Fitting an antibody Fv to a charged loop surface on Gar1

This site posed an awkward chemical problem: it was mostly loop, crowded with arginine and lysine, with a few acidic and aromatic residues mixed in. Those long basic side chains are flexible and costly to strip of water, and each offers both a charged tip and a greasy stem. The target was the H/ACA RNA-protein complex protein Gar1 from a Hadesarchaea archaeon. All structures and binding effects here were predicted, not measured, and may be mistaken.

Target sequence: MKILGKVLHKGSKGLIIKCTFVPKLGKPVFDGRKRRVGEISDIFGPTTEPYAVIKTASEIDPSNLLGSTIYYEEEGVEKRRK

Starting Fv: VH: EVQLQESGPSLVKPSQTLSLTCSVTGDSVTNDAWSWIRKFPGNKLEYMGYIDLDGKTYYHPSLKSRISITRDTSKNQYYLQLNSVTTEDTATYYCASSLLPVWGAGTTVTVSS VL: DIVLTQSPATLSVTPGDSVSLSCRASQSVGSFLHWYQQKSHESPRLLIKYASTLLSGIPSRFSGSGSGTDFTLSINSVETEDFGMYFCQQDYGTSYTFGGGTKLEIK

This is the structural model for those sequences.
């Protein structure tokens, strides 16, 4: 797991995160409890300052994630559940 | 592969503090959320609490006045402290990763005078 | 505090029978419900995550279903190694909880 970034605010299409790196569309994202809380639905901004839109899981209240750190599973490193 | 091992006393007197250590090998203690779980006589499980990826702690409400979970990144360990124990705290204590199906073997702690 | 109620408390079966174990949550947990098996003198073993996702290495006779408040663990054609305790666990709330367990025993 590595830090994707903190949730800045709720946008019209999902939560907005200022990313520490450019993630991949459709990948799951996790909270600090390592729960899957959503997925990346859009990426925008320059590659030096990327932003992502997170479509939250339907059971998660997006307001509960405001200001929290969101984590990203590195492929081939964090696949412990298979 | 990730491995977890509990260590600490097997006998603690009432009113004392129970202190347990979980040693983590095969991964960094900063790469997961780490839990303490106990099994009572009679096969009932209780999720005592956990320390998350940010180092924040979350405790079962019935325990929050006397439980502490901490971690030490230099030793790659995390710890349980349970203050003011009673005979009702007699249980097998497990350390565990989050939904990584890795559990320690458990350590049995008896609280008795 | 989210209470998980498992039923029945004990289920006595003959190998080859198919069974269903129930877990009901006191409030919705969405899909944040997981199933564990614990045999005597062993640590718990995760079988199903997120209500229905079978972990790698778990036999396909195990399956999970449900969402929200009502969840089921099913075992098609119980084998002798399947006897033991089964627990549901939720991680929706900040205080994680286990159900009281169902004992699966030989008839």
């Amino acid at each position: 797991m590595k830090i994707l970034g903190k949730v800045l605010h709720k946008g019209s299409k999902g939560l907005i995160i200022k990313c520490t790196f450019v993630p991949k569309l459709g990948k799951p994202v996790f909270d600090g409890r390592k729960r899957r809380v959503g997925e990346i639905s859009d990426i925008f901004g320059p590659t030096t300052e990327p932003y992502a839109v997170i479509k939250t899981a339907s059971e998660i209240d997006p307001s509960n994630l405001l200001g929290s750190t969101i984590y990203y599973e590195e492929e081939g490193v964090e696949k412990r559940r298979k | 592969e990730v491995q977890l091992q509990e260590s600490g006393p097997s006998l603690v007197k009432p009113s004392q503090t129970l202190s347990l250590t979980c040693s983590v090998t095969g991964d960094s203690v900063t790469n997961d959320a780490w839990s303490w779980i106990r099994k009572f006589p009679g096969n009932k499980l209780e999720y005592m609490g956990y320390i998350d990826l940010d180092g924040k702690t979350y405790y079962h409400p019935s325990l929050k006045s006397r439980i502490s979970i901490t971690r030490d990144t230099s030793k790659n360990q995390y710890y349980l402290q349970l203050n003011s124990v009673t005979t009702e705290d007699t249980a097998t204590y497990y350390c565990a990763s989050s939904l990584l199906p890795v559990w320690g073997a458990g350590t049995t702690v008896t609280v008795s005078s | 505090d989210i209470v998980l109620t498992q039923s029945p408390a004990t289920l006595s079966v003959t190998p080859g029978d198919s069974v269903s174990l129930s877990c009901r949550a006191s409030q919705s947990v969405g899909s944040f419900l997981h199933w564990y098996q614990q045999k005597s003198h062993e640590s718990p073993r995760l079988l199903i995550k997120y209500a229905s996702t079978l972990l790698s290495g778990i036999p396909s006779r195990f399956s999970g279903s449900g969402s929200g408040t009502d969840f089921t663990l099913s075992i098609n054609s119980v084998e002798t190694e399947d006897f033991g305790m089964y627990f549901c666990q939720q991680d929706y709330g900040t205080s994680y909880t286990f159900g009281g367990g169902t004992k699966l025993e030989i008839k």

HC and LC mark the binder's heavy and light chains, numbered sequentially rather than by an antibody scheme. Each variant was built on the reference, meaning the best design up to that point, and compared with it.

The first variant had glutamate in place of LC Asp91, which lay against the target's Arg35 and shared a backbone hydrogen bond with it. With glutamate there, the target was predicted to be engaged less well than by the reference. No reliable pose emerged. Since the charge was unchanged, the extra length was the likely problem.

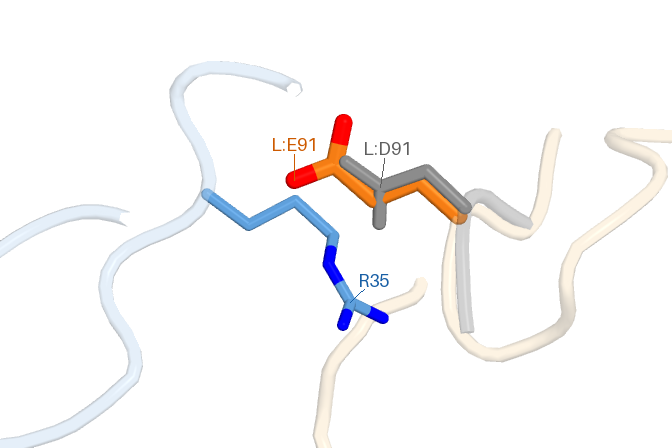
Glutamate (orange) in place of LC Asp91 (gray), laid onto the reference pose beside the target's Arg35 (blue). These views use one predicted model apiece and draw its polar contacts as dashes; the text goes by what most predictions agree on, which may be fewer bonds.

Next came serine in place of LC Gly30, which only grazed the target's Glu59. In this binder, the substitution did not alter predicted binding. Serine grazed Glu59 too, suggesting room for a small side chain at this edge. Elsewhere, HC Ser98 gained a hydrogen bond to the target, while HC Tyr50 and LC Ser31 lost theirs.

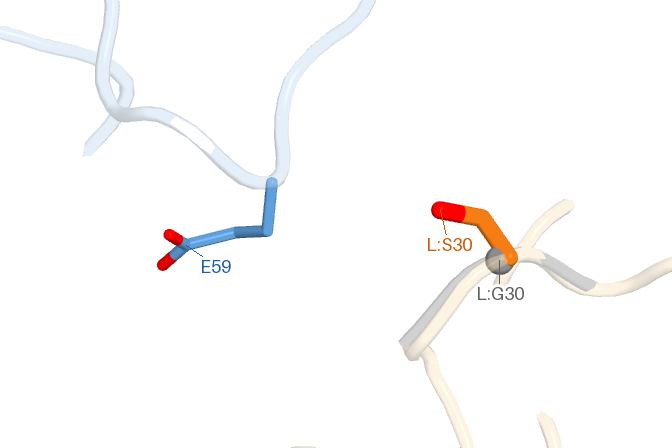
Serine in place of LC Gly30, near the target's Glu59.

Valine in place of HC Pro101 changed a CDR-H3 residue with no lasting target contact. Afterward, the binder was expected to bind much as before. Valine also stayed clear of the target, which probably explained the indifference, although HC Tyr50 lost its hydrogen bond to the target's Arg33.

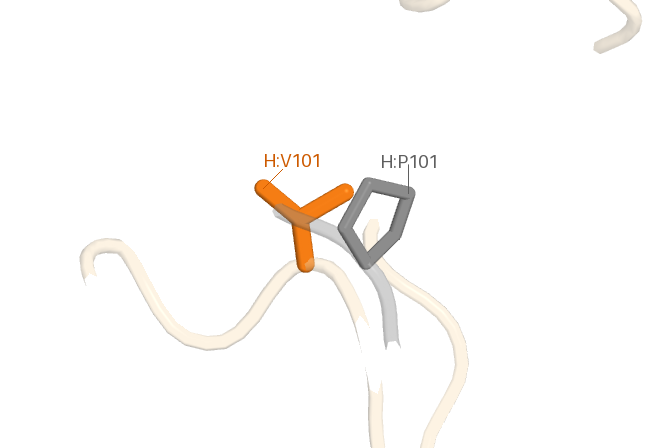
Valine in place of HC Pro101, with no target residue close enough to draw.

One variant combined phenylalanine in place of HC Leu53 with tryptophan in place of LC Phe32. The leucine rested on the target's Gly32 and Tyr71, with a backbone-to-backbone hydrogen bond to Gly32, while LC Phe32 covered the target's Arg35, Glu59 and Ile60. Predicted affinity fell far below that of the reference, and the complex could not be placed with confidence. Either larger side chain might have crowded its neighbors.

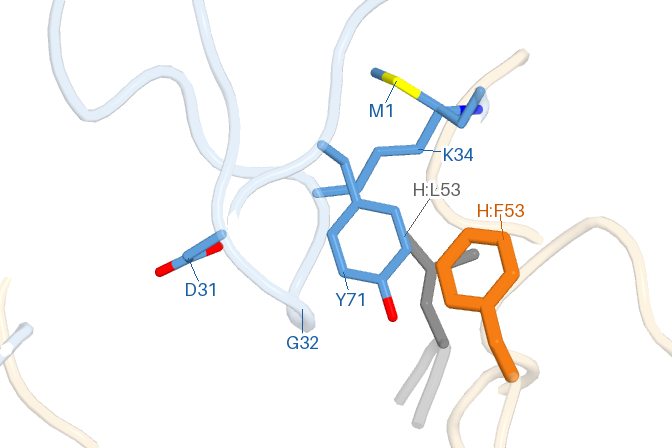
Phenylalanine in place of HC Leu53, laid onto the reference pose among the target's Met1, Gly32, Lys34 and Tyr71.

Glutamate in place of HC Leu53 changed that same contact with the target's Gly32 and Tyr71, this time alone. It strongly disfavored binding in the model and left no dependable pose. The spot probably needed a nonpolar side chain of leucine's shape, however positive the surrounding surface was.

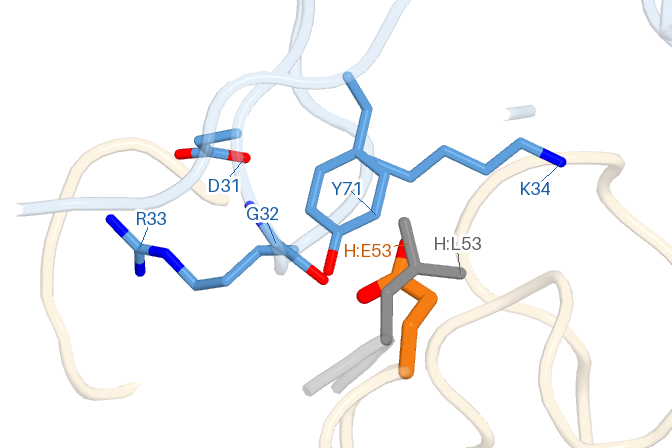
Glutamate in place of HC Leu53, laid onto the reference pose near the target's Asp31, Gly32, Lys34 and Tyr71.

Leucine in place of HC Asp52 replaced a residue that sat against the target's Gly32. With it, the target was predicted to be engaged far less well, and the binding mode became uncertain. A small carboxylate may have suited this close approach to the target's backbone, or helped hold CDR-H2 in shape.

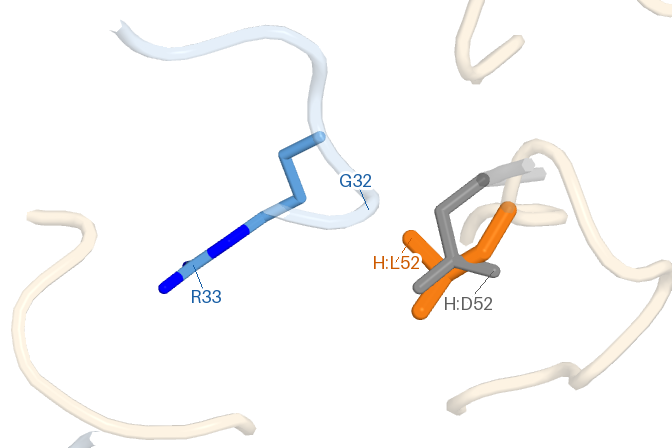
Leucine in place of HC Asp52, by the target's Gly32 and Arg33.

Phenylalanine in place of HC Asp54 came with aspartate in place of LC Ser31. The original residues hydrogen-bonded to the target's Tyr71 and Glu59, respectively. Together, the substitutions sharply reduced predicted binding, with no convincing pose. Phenylalanine could not replace the bond to the tyrosine, and aspartate would have faced a like charge, so either could have been responsible.

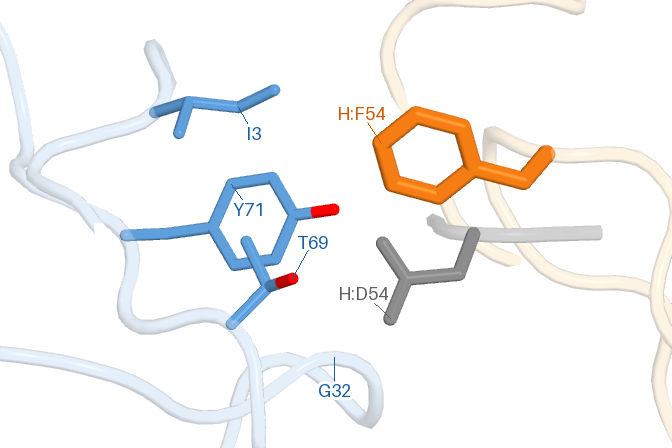
Phenylalanine in place of HC Asp54, laid onto the reference pose near the target's Ile3, Thr69 and Tyr71.

Another pair was isoleucine in place of HC Asp27, which had no regular target contact, and serine in place of LC Asp91, the neighbor of the target's Arg35. After both, the binder was predicted to bind about as tightly as before. Isoleucine remained out of contact, while serine made a backbone hydrogen bond with the target's Arg33 instead, and the packing around that arginine rearranged. The charge at LC position 91 therefore seemed dispensable.

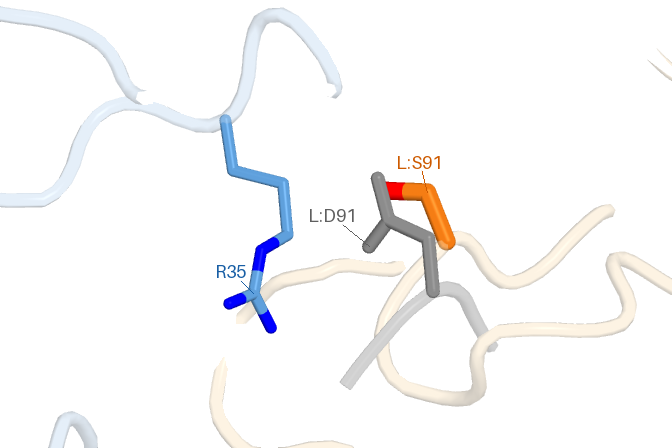
Serine in place of LC Asp91, beside the target's Arg35.

Histidine in place of LC Thr94 altered a residue that just brushed the target's Arg33. Predicted affinity roughly matched the reference. Histidine made equally little contact, but the pose shifted: LC Asp91 and LC Tyr96 gained hydrogen bonds with that arginine, while HC Tyr50 and HC Asp54 lost theirs to the target. The gains and losses apparently canceled.

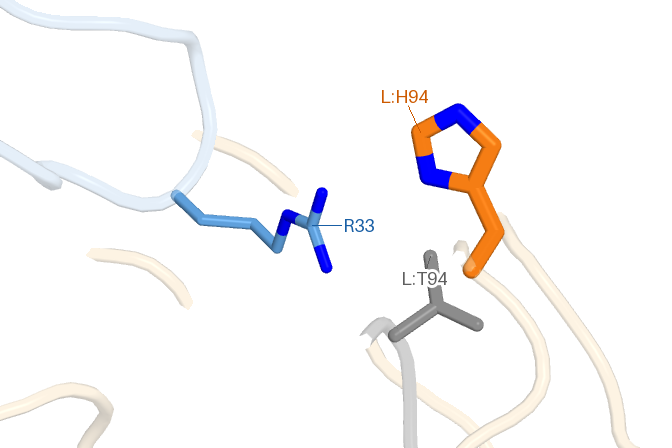
Histidine in place of LC Thr94, near the target's Arg33.

Phenylalanine in place of HC Tyr50, which lay against and hydrogen-bonded to the target's Arg33, was paired with aspartate in place of HC Leu53, the residue on the target's Gly32 and Tyr71. The pair heavily disfavored modelled binding and gave no trustworthy pose. I suspected the aspartate, since an acid there had already been costly and the tyrosine's bond had lapsed harmlessly in other variants, but the two were not separated.

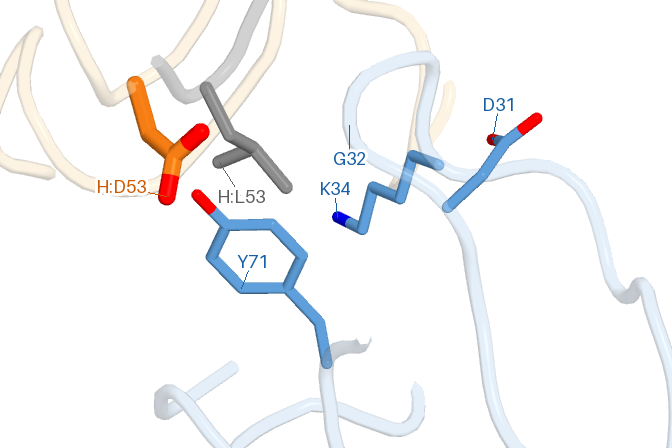
Aspartate in place of HC Leu53, laid onto the reference pose near the target's Asp31, Gly32, Lys34 and Tyr71.

Leucine in place of LC Asp91 returned to the position against the target's Arg35. Predicted engagement was much poorer than for the reference, and no pose was well supported. Taken with glutamate and serine, this suggested that the position needed something both short and polar.

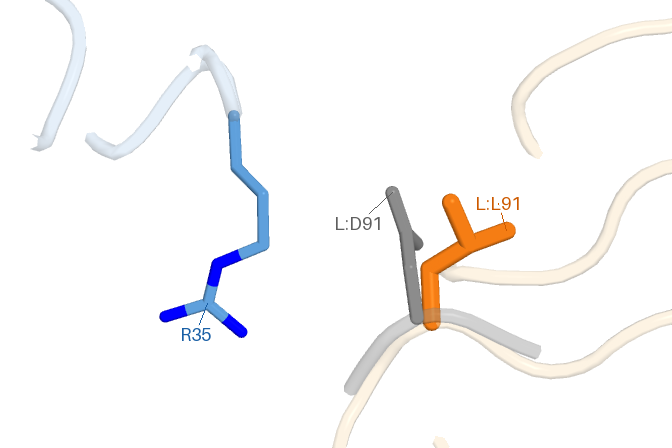
Leucine in place of LC Asp91, laid onto the reference pose beside the target's Arg35.

Valine in place of HC Ala33 came with valine in place of LC Thr94. The alanine touched the target's Arg33, which the threonine barely reached. In this binder, the pair boosted predicted binding, and the variant became the reference. HC Val33 contacted the target's Lys34 as well as Arg33, whereas LC Val94 stayed marginal. HC Asp52 and LC Tyr92 also gained contact with that arginine, though LC Asp91 lost its bond to the target's Arg35. Extra nonpolar surface against the basic stems was a plausible cause, but neither valine was tested alone.

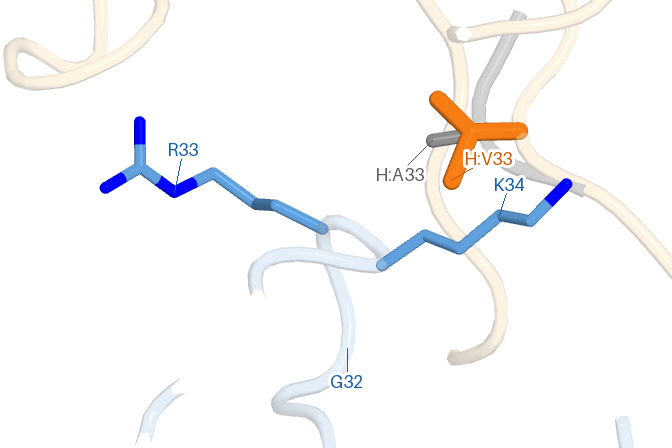
Valine in place of HC Ala33, by the target's Gly32, Arg33 and Lys34.

On that background came aspartate in place of LC Ser56, which had no persistent target contact, and serine in place of LC Gly93, which shared a backbone hydrogen bond with the target's Arg33. The binder was then predicted to bind more tightly, and both substitutions were carried into the new reference. Serine kept the bond, aspartate made no steady contact, and LC Asp91 regained its bond to the target's Arg35 as HC Tyr50 lost its own to Arg33. These contacts did not explain the gain. A less flexible CDR-L3 or long-range attraction to the basic surface might have contributed.

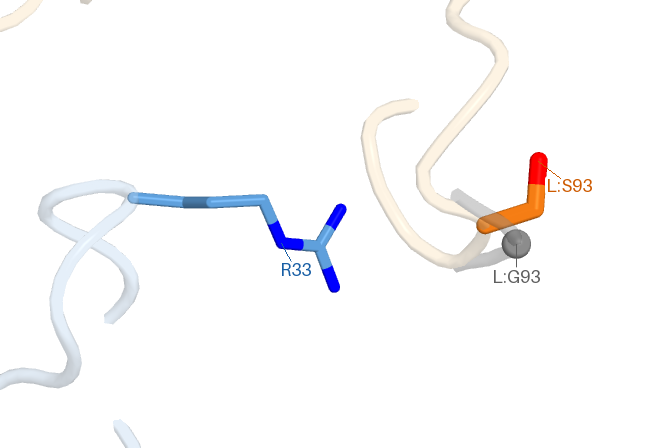
Serine in place of LC Gly93, next to the target's Arg33.

Glutamate in place of LC Leu55 changed a CDR-L2 residue that did not consistently touch the target. Predicted affinity was level with the reference, which was retained. The glutamate did form a salt bridge with the target's terminal Lys82, but an exposed ion pair on a mobile tail probably did little more than repay the cost of shedding water.

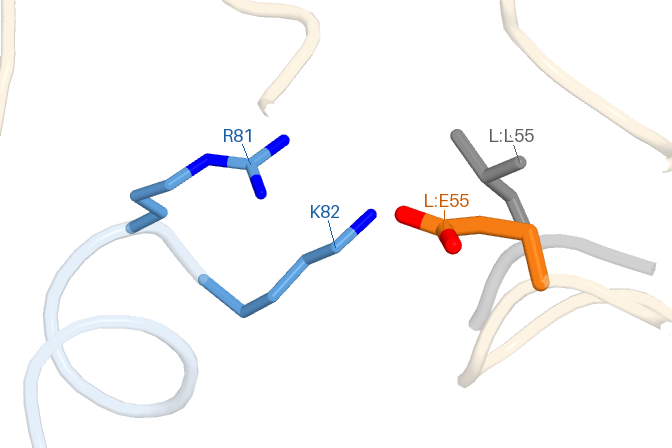
Glutamate in place of LC Leu55, near the target's Arg81 and Lys82.

Isoleucine in place of HC Val33 was combined with glutamate in place of HC Asp52. Both existing residues pressed on the target's Arg33, and the aspartate also on its Gly32. The combination strongly disfavored predicted binding, and the pose could no longer be assigned. Each side chain grew by just one carbon, so space here was probably tight, though either could have caused the drop.

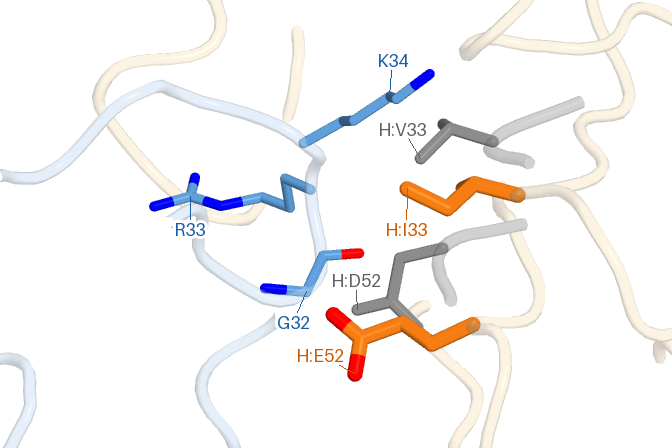
Isoleucine in place of HC Val33 and glutamate in place of HC Asp52, around the target's Gly32, Arg33 and Lys34.

Isoleucine in place of HC Asn31, which skimmed the target's Met1, came with aspartate in place of HC Val33, which sat against the target's Arg33. With these two, modelled engagement was far weaker and no credible pose remained. A carboxylate may have been a poor partner for the arginine's nonpolar stem, but the isoleucine could not be ruled out.

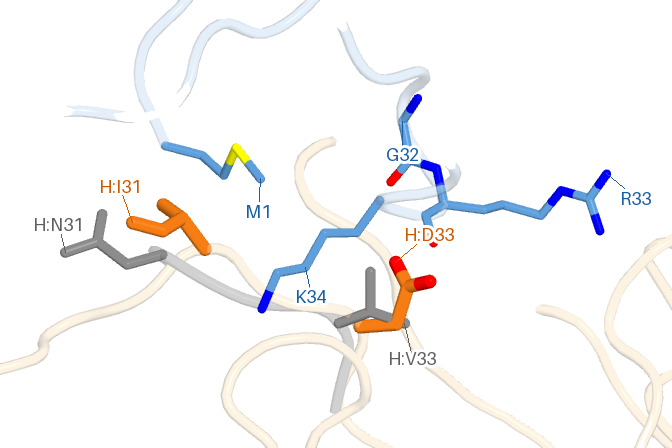
Aspartate in place of HC Val33 and isoleucine in place of HC Asn31, laid onto the reference pose near the target's Met1, Arg33 and Lys34.

Tryptophan in place of LC Tyr50 replaced a ring that lay on the target's Arg36 and hydrogen-bonded to its backbone. This substitution boosted predicted binding and was kept. Tryptophan gave up the bond but covered the target's Phe30 along with Arg36. LC Phe32 also reached Arg36 and HC Tyr58 met the target's Arg33, while LC Asp91 let go of the target's Arg35. The broader indole likely gained more from aromatic and arginine packing than the hydroxyl had provided.

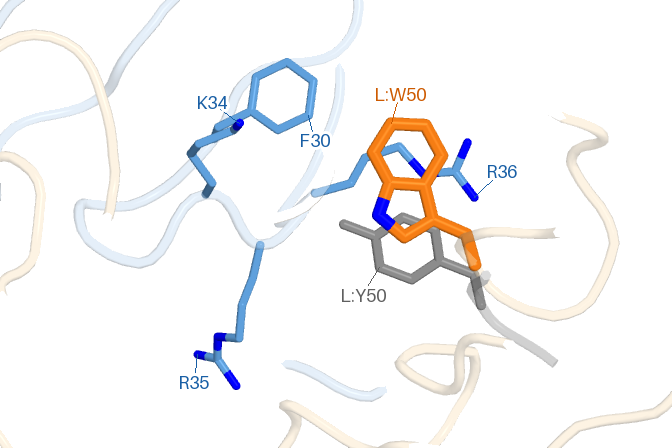
Tryptophan in place of LC Tyr50, among the target's Phe30, Lys34, Arg35 and Arg36.

That variant was the best overall, carrying HC Val33 and LC Trp50, Asp56, Ser93 and Val94. It was predicted to bind far better than the starting Fv, with a confidently modelled interface.

Final Fv: VH: EVQLQESGPSLVKPSQTLSLTCSVTGDSVTNDVWSWIRKFPGNKLEYMGYIDLDGKTYYHPSLKSRISITRDTSKNQYYLQLNSVTTEDTATYYCASSLLPVWGAGTTVTVSS VL: DIVLTQSPATLSVTPGDSVSLSCRASQSVGSFLHWYQQKSHESPRLLIKWASTLLDGIPSRFSGSGSGTDFTLSINSVETEDFGMYFCQQDYSVSYTFGGGTKLEIK

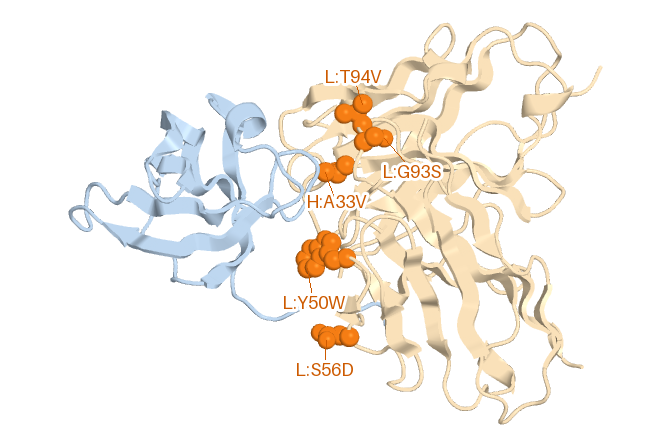
The final complex, with the target pale blue, the binder pale orange and the side chains that differ from the start as orange spheres.

Overall, the predictions favored a close fit around the target's loop from Gly32 to Arg36. In the final model, the target's Arg33 was enclosed by HC Val33, Tyr50, Asp52 and Tyr58 and LC Val94 and Tyr96, with backbone hydrogen bonds involving LC residues 91 to 93. The preferred side chains were a compact nonpolar one at HC 33, aspartate at HC 52, leucine at HC 53, a short polar one at LC 91, and a broad aromatic at LC 50 over the target's Phe30 and Arg36. LC Phe32 supplied further packing, while HC Asp32, HC Asp54 and LC Ser31 remained polar partners for the target's Lys34, Tyr71 and Glu59.

The predictions argued against extra bulk at HC 52 or LC 91, and against acids at HC 53 and possibly HC 33. Charge pairing at the rim was less certain: LC Asp56 ended up bridging to the target's Arg80, though close to its Glu78, while the bridge to its Lys82 brought no predicted gain. On this basic surface, the models favored covering the arginine and lysine stems over simply adding negative charge.